# A nanobody against the strand and helices of a DUF1330 protein

An arginine sits almost at the end of the target's chain, a long, positively charged side chain on a strand otherwise rich in valine and threonine. Beside that strand lies a helical face studded with alanines. Together they form the site on this DUF1330 domain-containing protein from Bacteroidota.

Target sequence: MVTITQFVYVKPGKEEIFQQFESLVLPLIPQYNGKLLLRLRTGPEQLIEGDLEAPYEVHLVSFESEADLAAYMADQTREQNLYLKEESILKVMTVRQP

Starting nanobody: QVQLQESGGGLEQAGDSLRLSCAASGLTFSDYDMGWFRQAPGKEREFVAYINSDGSSAYYTNSVKGRFTISRDNAKNTVYLQMNSLKPEDTAVYYCARFDFSTTITETNGDIYWGQGTQVTVSS

Folding the sequences together gives this model.
């Protein structure tokens, strides 16, 4: 089992484009033996302390194997819509559990 | 800018062996998991093999288990695919892949960076 935590930062004014990307690609996760365990919206008011800015969203996703994760990331529908991610994402911090 | 360049493809006979290489530049290679995919004519790109960043774990699609071995040399920024007991069904363009995630908190920008591909053709 592989678990991914993503901290997503969205470009100001591009939140709807980001949501469009998410609506197309997150439903694909179960087709690759994955589960979206948590999708949390945050913002500056939720940041209590720390040196990092509050992300726009936090995602926790699991897959049964690295092969499943790799296949999801290479899904043709996902690849065709990556331009929406590139237009909307300021940055992402993606952490894979050891 | 991340660049991946595959080499070692060619024409082989069924049962032969072939070793593919993928040289990476413009990145901290040892921080990233790597993999190989392949695309046969008229088919979608499919997963072949995956290796974690320090080389301690590898994963394979079922059709290549026991025949293919992925490895990496972090000192040379290179990932390899050793392909033994080749079959005509292995005919495809083989793509090197870098997975844009880490076991530490670091900025990532993409999901997969792809190489240009190298052709492997296996005749019976």

Residues are numbered sequentially along each chain, not by an antibody scheme. All structures and outcomes here came from computation, and none was measured at the bench.

At the start, the nanobody's third binding loop, CDR3, ran along the target's strand from Lys91 to Arg96, and its Asp33 formed a salt bridge with that arginine. CDR2 met the target's Glu66, while framework aromatics covered the helical alanines.

## The tip and base of CDR3

Thr103→Glu was predicted to diminish binding. The threonine had only grazed the target's Val95 and Arg96, and the glutamate formed no salt bridge with the arginine despite its complementary charge. Elsewhere, the binder's Arg45 gained a salt bridge to the target's Glu79, but Thr108 lost its hydrogen bond to the target's Thr94. The starting design stayed.

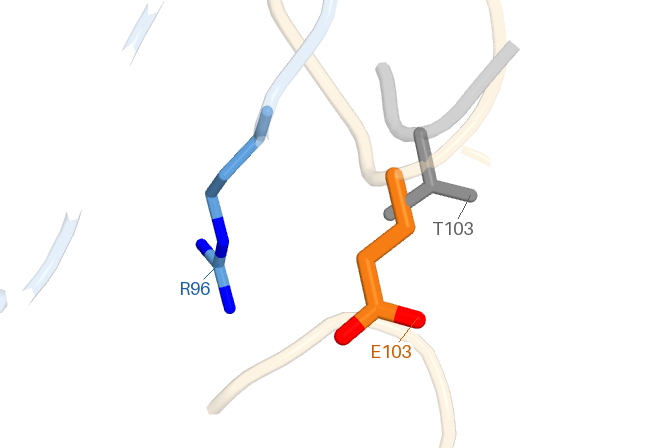
Thr103→Glu beside the target's Arg96, with the old side chain in gray, the new one in orange and target residues in blue. The close-ups each come from a single predicted structure, whose polar contacts are dashed; the discussion ignores those that don't recur across predictions.

Ile112→Pro, at the base of CDR3, was predicted to boost binding greatly. Both side chains rested against the target's Met73 and Ala74, but the surroundings shifted: framework Arg45 gained a backbone hydrogen bond to the target's Gln76 and a salt bridge to Glu79, while Phe37 moved from the target's Ala70 to Ala71. Proline's compact ring restricts the backbone and may have seated the loop better against the helix. This became the best design so far.

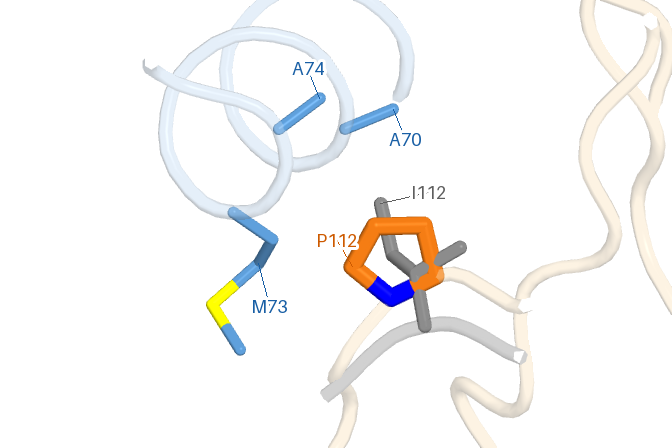
Ile112→Pro with the target's Ala70, Met73 and Ala74.

For Tyr50→Met/Phe101→Trp, the predicted effect was negative. Tyr50 had spanned the target's Glu66, Ala67 and Ala70, whereas methionine reached only Glu66. Tryptophan at 101 traded the target's Met73 for Thr94. A flat ring may cover small helical side chains better than a flexible chain does, though either substitution could have been responsible, and neither was kept.

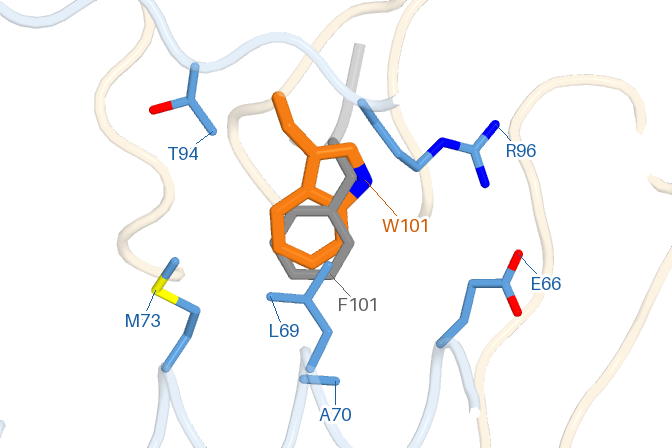
Phe101→Trp among the target's Glu66, Leu69, Ala70, Met73, Thr94 and Arg96.

## CDR3 along the strand

Thr103→Asn/Asn109→Asp was predicted to improve binding substantially. Asn109 had made a backbone hydrogen bond to the target's Lys85. Aspartate instead formed a salt bridge with that lysine, made a backbone hydrogen bond to Gln6 and touched Val92. Asn103 merely brushed the target's Val95 and Arg96, and the binder's Ile105 gained contact with the target's Phe7. The new charge pair was the likeliest explanation, although it was not tested alone. Both substitutions were carried forward.

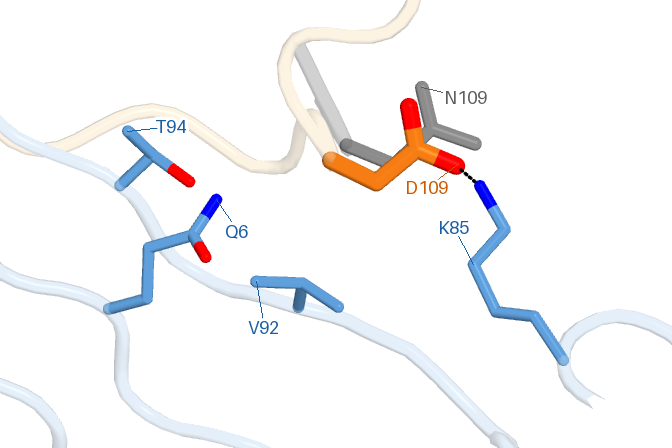
Asn109→Asp with the target's Gln6, Lys85, Val92 and Thr94.

Thr106→Val sharply diminished predicted binding. The backbone hydrogen bond to the target's Thr94 survived, but the target's Arg96 lost both its salt bridge with Asp33 and its packing with Phe101. Valine is nearly threonine's shape without the hydroxyl, so that group may have helped hold the loop in position. Threonine stayed.

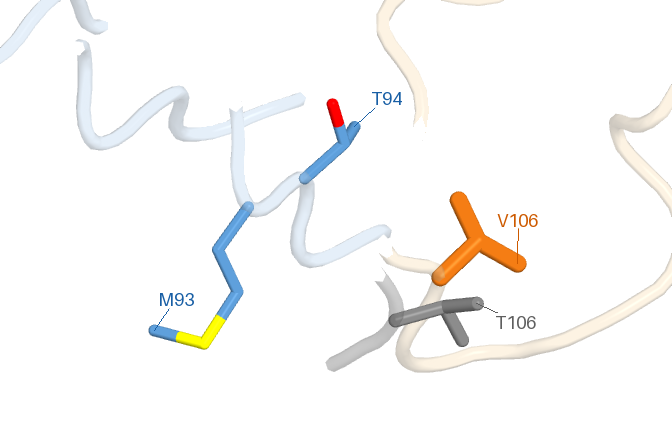
Thr106→Val beside the target's Met93 and Thr94.

The predicted effect of Asn52→Leu/Phe101→Tyr/Thr104→Glu/Thr108→Gly was positive. In CDR2, Leu52 lay against the target's Glu66, which asparagine had hardly reached. Tyr101 kept contact with the target's Ile4, Leu69 and Arg96 but gave up Ala70, Met73 and a backbone hydrogen bond to Arg96. Glu104 remained peripheral, and Gly108 preserved the backbone hydrogen bonds to the target's Val92 and Thr94. No single substitution could be credited, and together they made the best design so far.

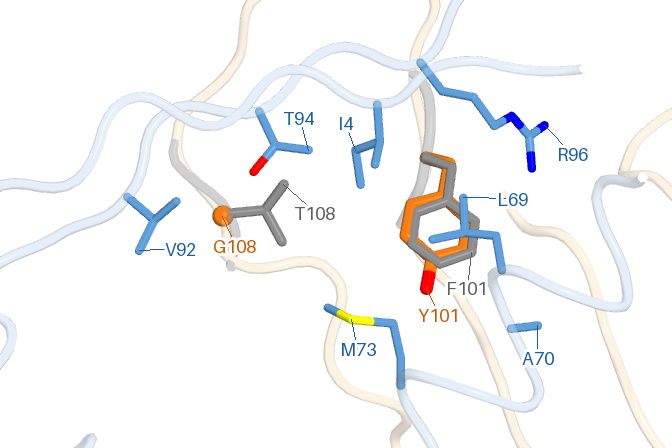
Phe101→Tyr and Thr108→Gly with the target's Ile4, Leu69, Ala70, Met73, Val92, Thr94 and Arg96.

Thr106→Asn/Gly108→Tyr was predicted to impair binding severely and was dropped. Both positions kept their backbone hydrogen bonds to the target's strand, and the large tyrosine found no packing of its own. The contacts did not explain the decline.

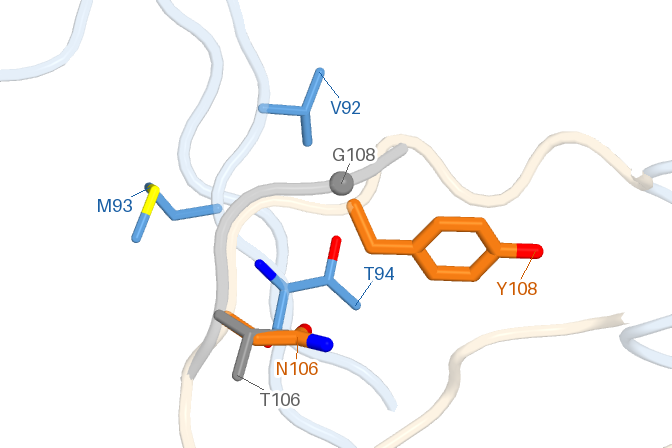
Thr106→Asn and Gly108→Tyr along the target's Val92, Met93 and Thr94.

Tyr50→Phe/Tyr101→Trp/Ser102→Glu/Thr106→Ile also had a large negative predicted effect. Phe50 and Ile106 kept their predecessors' contacts, while Trp101 exchanged the target's Ile4 for Met73. Glu102 lost serine's backbone hydrogen bond to the target's Arg96 and gained no salt bridge. The binder's Ile105 also left the target's Phe7, suggesting a loosened loop. The variant was set aside.

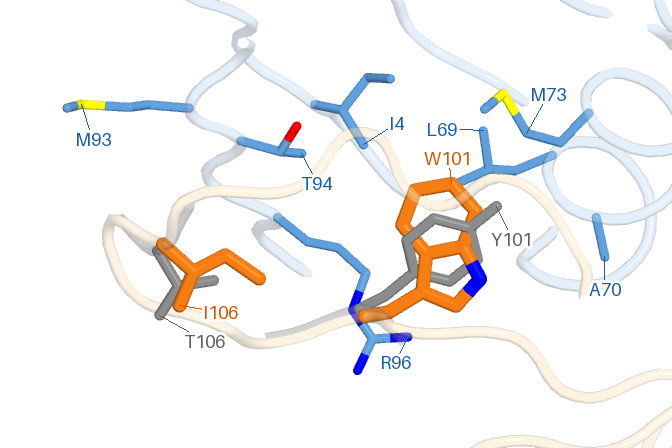
Tyr101→Trp and Thr106→Ile with the target's Ile4, Leu69, Met73, Met93, Thr94 and Arg96.

Tyr101→Arg/Ile105→Asn was predicted to diminish binding greatly. Arg101 formed a salt bridge with the target's Glu66, but abandoned Ile4 and Leu69 and brought positive charge close to Arg96, which lost its bonds to the binder's Asp33 and Ser102. Asn105 gave up isoleucine's contacts with the target's Phe7 and Met93. Both sites probably suited hydrophobic side chains better, and neither substitution was kept.

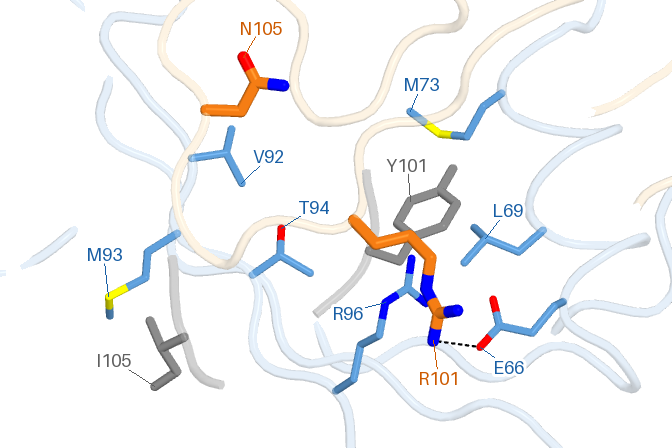
Tyr101→Arg and Ile105→Asn with the target's Glu66, Leu69, Val92, Met93 and Arg96.

## The CDR2 side and the helix

Tyr59→Arg was predicted to impair binding markedly. The tyrosine had lain across the target's Ser65, Glu66 and Ala67 and hydrogen-bonded to the glutamate. Arginine kept Ser65 and Ala67 but lost Glu66 altogether, despite their opposite charges. The rigid ring apparently placed a hydrogen-bonding group where the flexible chain did not, and tyrosine was retained.

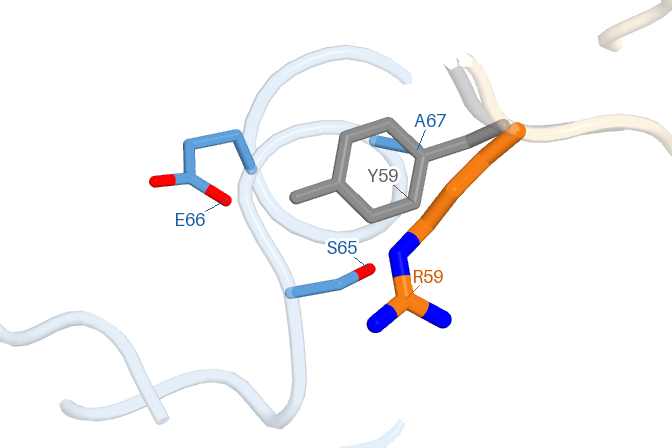
Tyr59→Arg against the target's Ser65, Glu66 and Ala67.

With Tyr50→Phe/Tyr59→Gly/Tyr101→Trp/Ile105→Leu, the predicted effect was strongly negative. The variant could not be placed reliably on the target, so its contacts were unknown. Removing the Tyr59 ring from the target's helix was a plausible cause, but the other substitutions could have contributed. None was adopted.

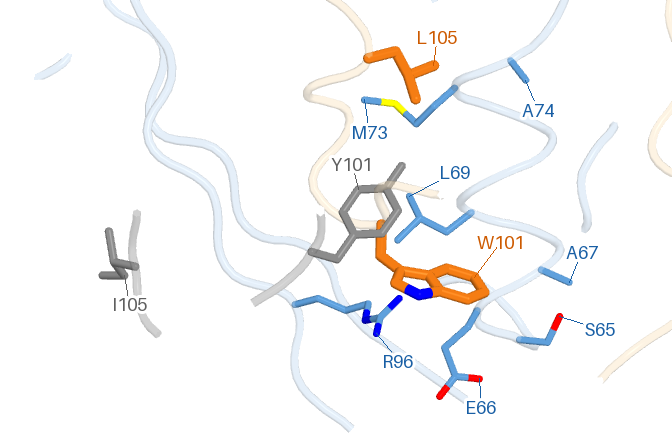
Tyr101→Trp and Ile105→Leu, with the variant laid onto the earlier design's pose near the target's Glu66, Leu69, Met73 and Arg96.

## CDR3 and the target's lysines and arginines

Asp109→Trp was predicted to diminish binding steeply. Tryptophan reached the target's Ile4 and Thr94 but surrendered the Lys85 salt bridge, the Gln6 hydrogen bond and the Val92 contact. The binder's Tyr101 lost the target's Ile4, and the loop's backbone bonds rearranged. Hydrophobic bulk seemed a poor replacement for a small acid, so aspartate stayed.

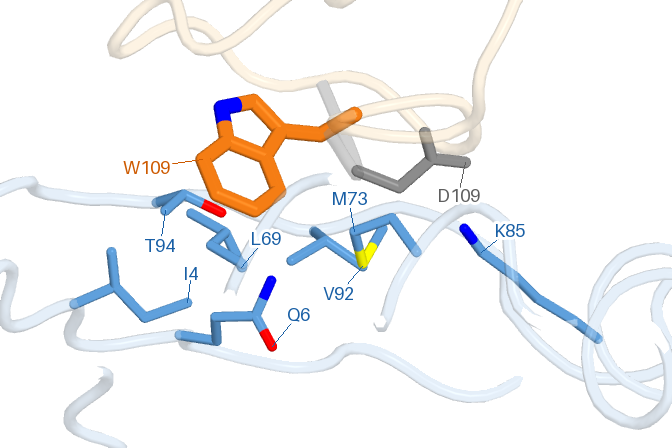
Asp109→Trp with the target's Ile4, Gln6, Lys85, Val92 and Thr94.

Asp33→Asn/Asp109→Asn was likewise predicted to impair binding heavily and was discarded. Asn33 lost the salt bridge to the target's Arg96, and Asn109 only rested against the target's Lys85. Because the amides kept roughly the same shape, the result pointed to charge, without showing which acid mattered more.

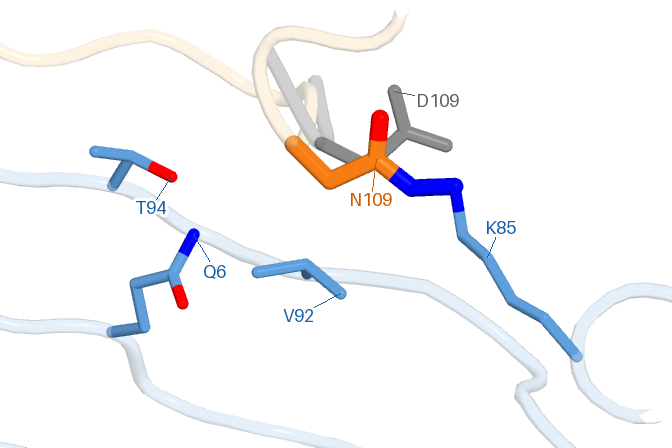
Asp109→Asn with the target's Gln6, Lys85, Val92 and Thr94.

Thr106→Leu had a strongly negative predicted effect. Leucine leaned on the target's Met93 but lost the backbone hydrogen bond to Thr94, whose backbone now paired with the binder's Gly108. Neighbouring Ile105 lost its own contact with the target's Met93. As with valine, replacing threonine appeared to unsettle the loop, and the substitution was not kept.

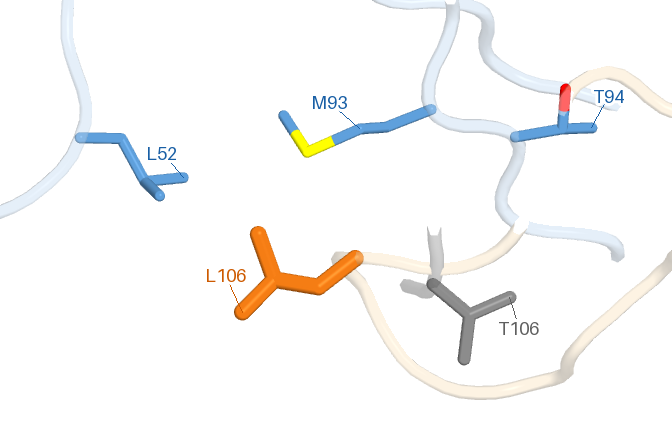
Thr106→Leu near the target's Leu52, Met93 and Thr94.

Asn103→Leu/Ile105→Val/Asp111→Glu/Pro112→Leu was predicted to diminish binding drastically. No dependable arrangement of the complex emerged. The variant altered both the proline and Asp111, which had formed salt bridges with the target's Arg78 and Lys85, but the cause could not be assigned. The best design so far stood.

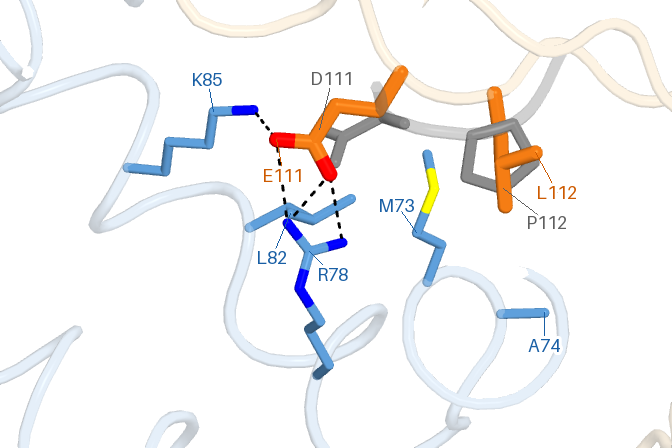
Asp111→Glu and Pro112→Leu with the target's Met73, Ala74, Arg78, Leu82 and Lys85.

Tyr101→Phe/Glu104→Thr/Gly108→Thr/Pro112→Ile, all returns to starting residues, was predicted to impair binding greatly. Phe101 added contacts with the target's Met73 and Thr94, Thr108 added side-chain hydrogen bonds to the strand, and Thr104 stayed marginal. Ile112 touched the same residues as proline, but framework Arg45 lost its bond to the target's Gln76 and Phe37 slid back to the target's Ala70. This mirrored the earlier proline result, making position 112 a likely contributor. The reversions were dropped.

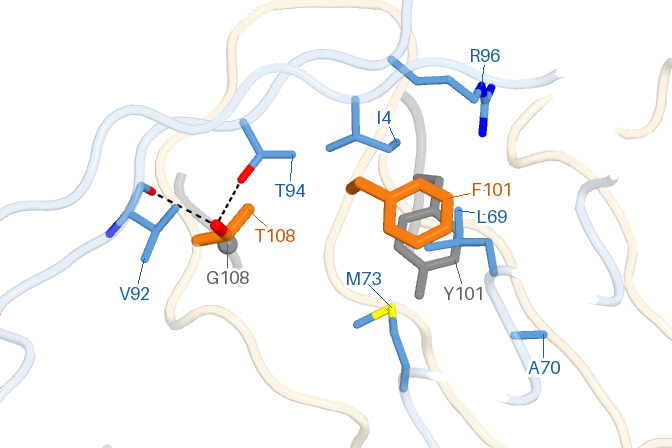
Tyr101→Phe and Gly108→Thr with the target's Ile4, Leu69, Met73, Val92, Thr94 and Arg96.

For Glu107→Tyr, the predicted effect was large and negative. Glutamate had lain against the target's Lys91 and Met93, while tyrosine kept only Met93. Farther along the loop, contacts with the target's Ile4 and Phe7 and a backbone bond to Arg96 disappeared. An acid probably suited the nearby lysine even without a salt bridge, and glutamate remained.

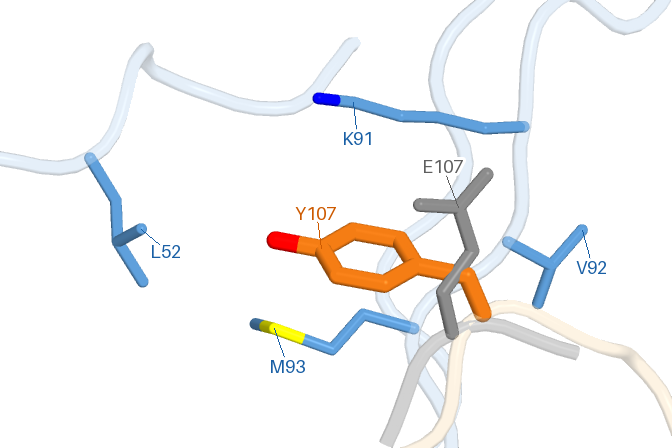
Glu107→Tyr near the target's Leu52, Lys91, Val92 and Met93.

## The whole interface

The best design overall carried Asn52→Leu/Phe101→Tyr/Thr103→Asn/Thr104→Glu/Thr108→Gly/Asn109→Asp/Ile112→Pro. It was predicted to bind far better than the starting nanobody, with a confidently modelled interface.

Final sequence: QVQLQESGGGLEQAGDSLRLSCAASGLTFSDYDMGWFRQAPGKEREFVAYILSDGSSAYYTNSVKGRFTISRDNAKNTVYLQMNSLKPEDTAVYYCARFDYSNEITEGDGDPYWGQGTQVTVSS

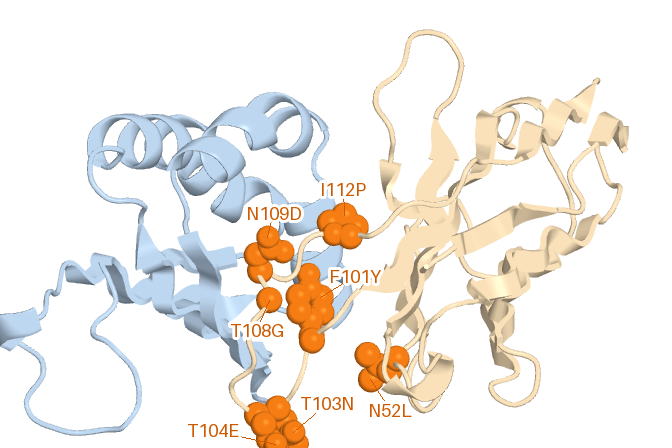
The final complex, with the target in pale blue, the binder in pale orange and side chains that differ from the start as orange spheres.

The predictions favored a CDR3 that paired with the target's strand through the backbones of Ser102, Thr106 and Gly108, with threonine specifically at 106. Hydrophobic support came from Tyr101 against the target's Ile4 and Leu69, and from Ile105 against its Phe7 and Met93. Acids faced the target's positive charges: Asp33 at Arg96, Asp109 at Lys85, Asp111 at Arg78 and Lys85, and Glu107 beside Lys91.

On the helical face, the predictions favored Pro112 against the target's Met73 and Ala74, with Tyr50 and Tyr59 around its Glu66 and Ala67. They argued against bulky replacements at 106 through 109, against neutralizing the acids, and against trading an aromatic ring for a charge merely because an opposite charge lay nearby.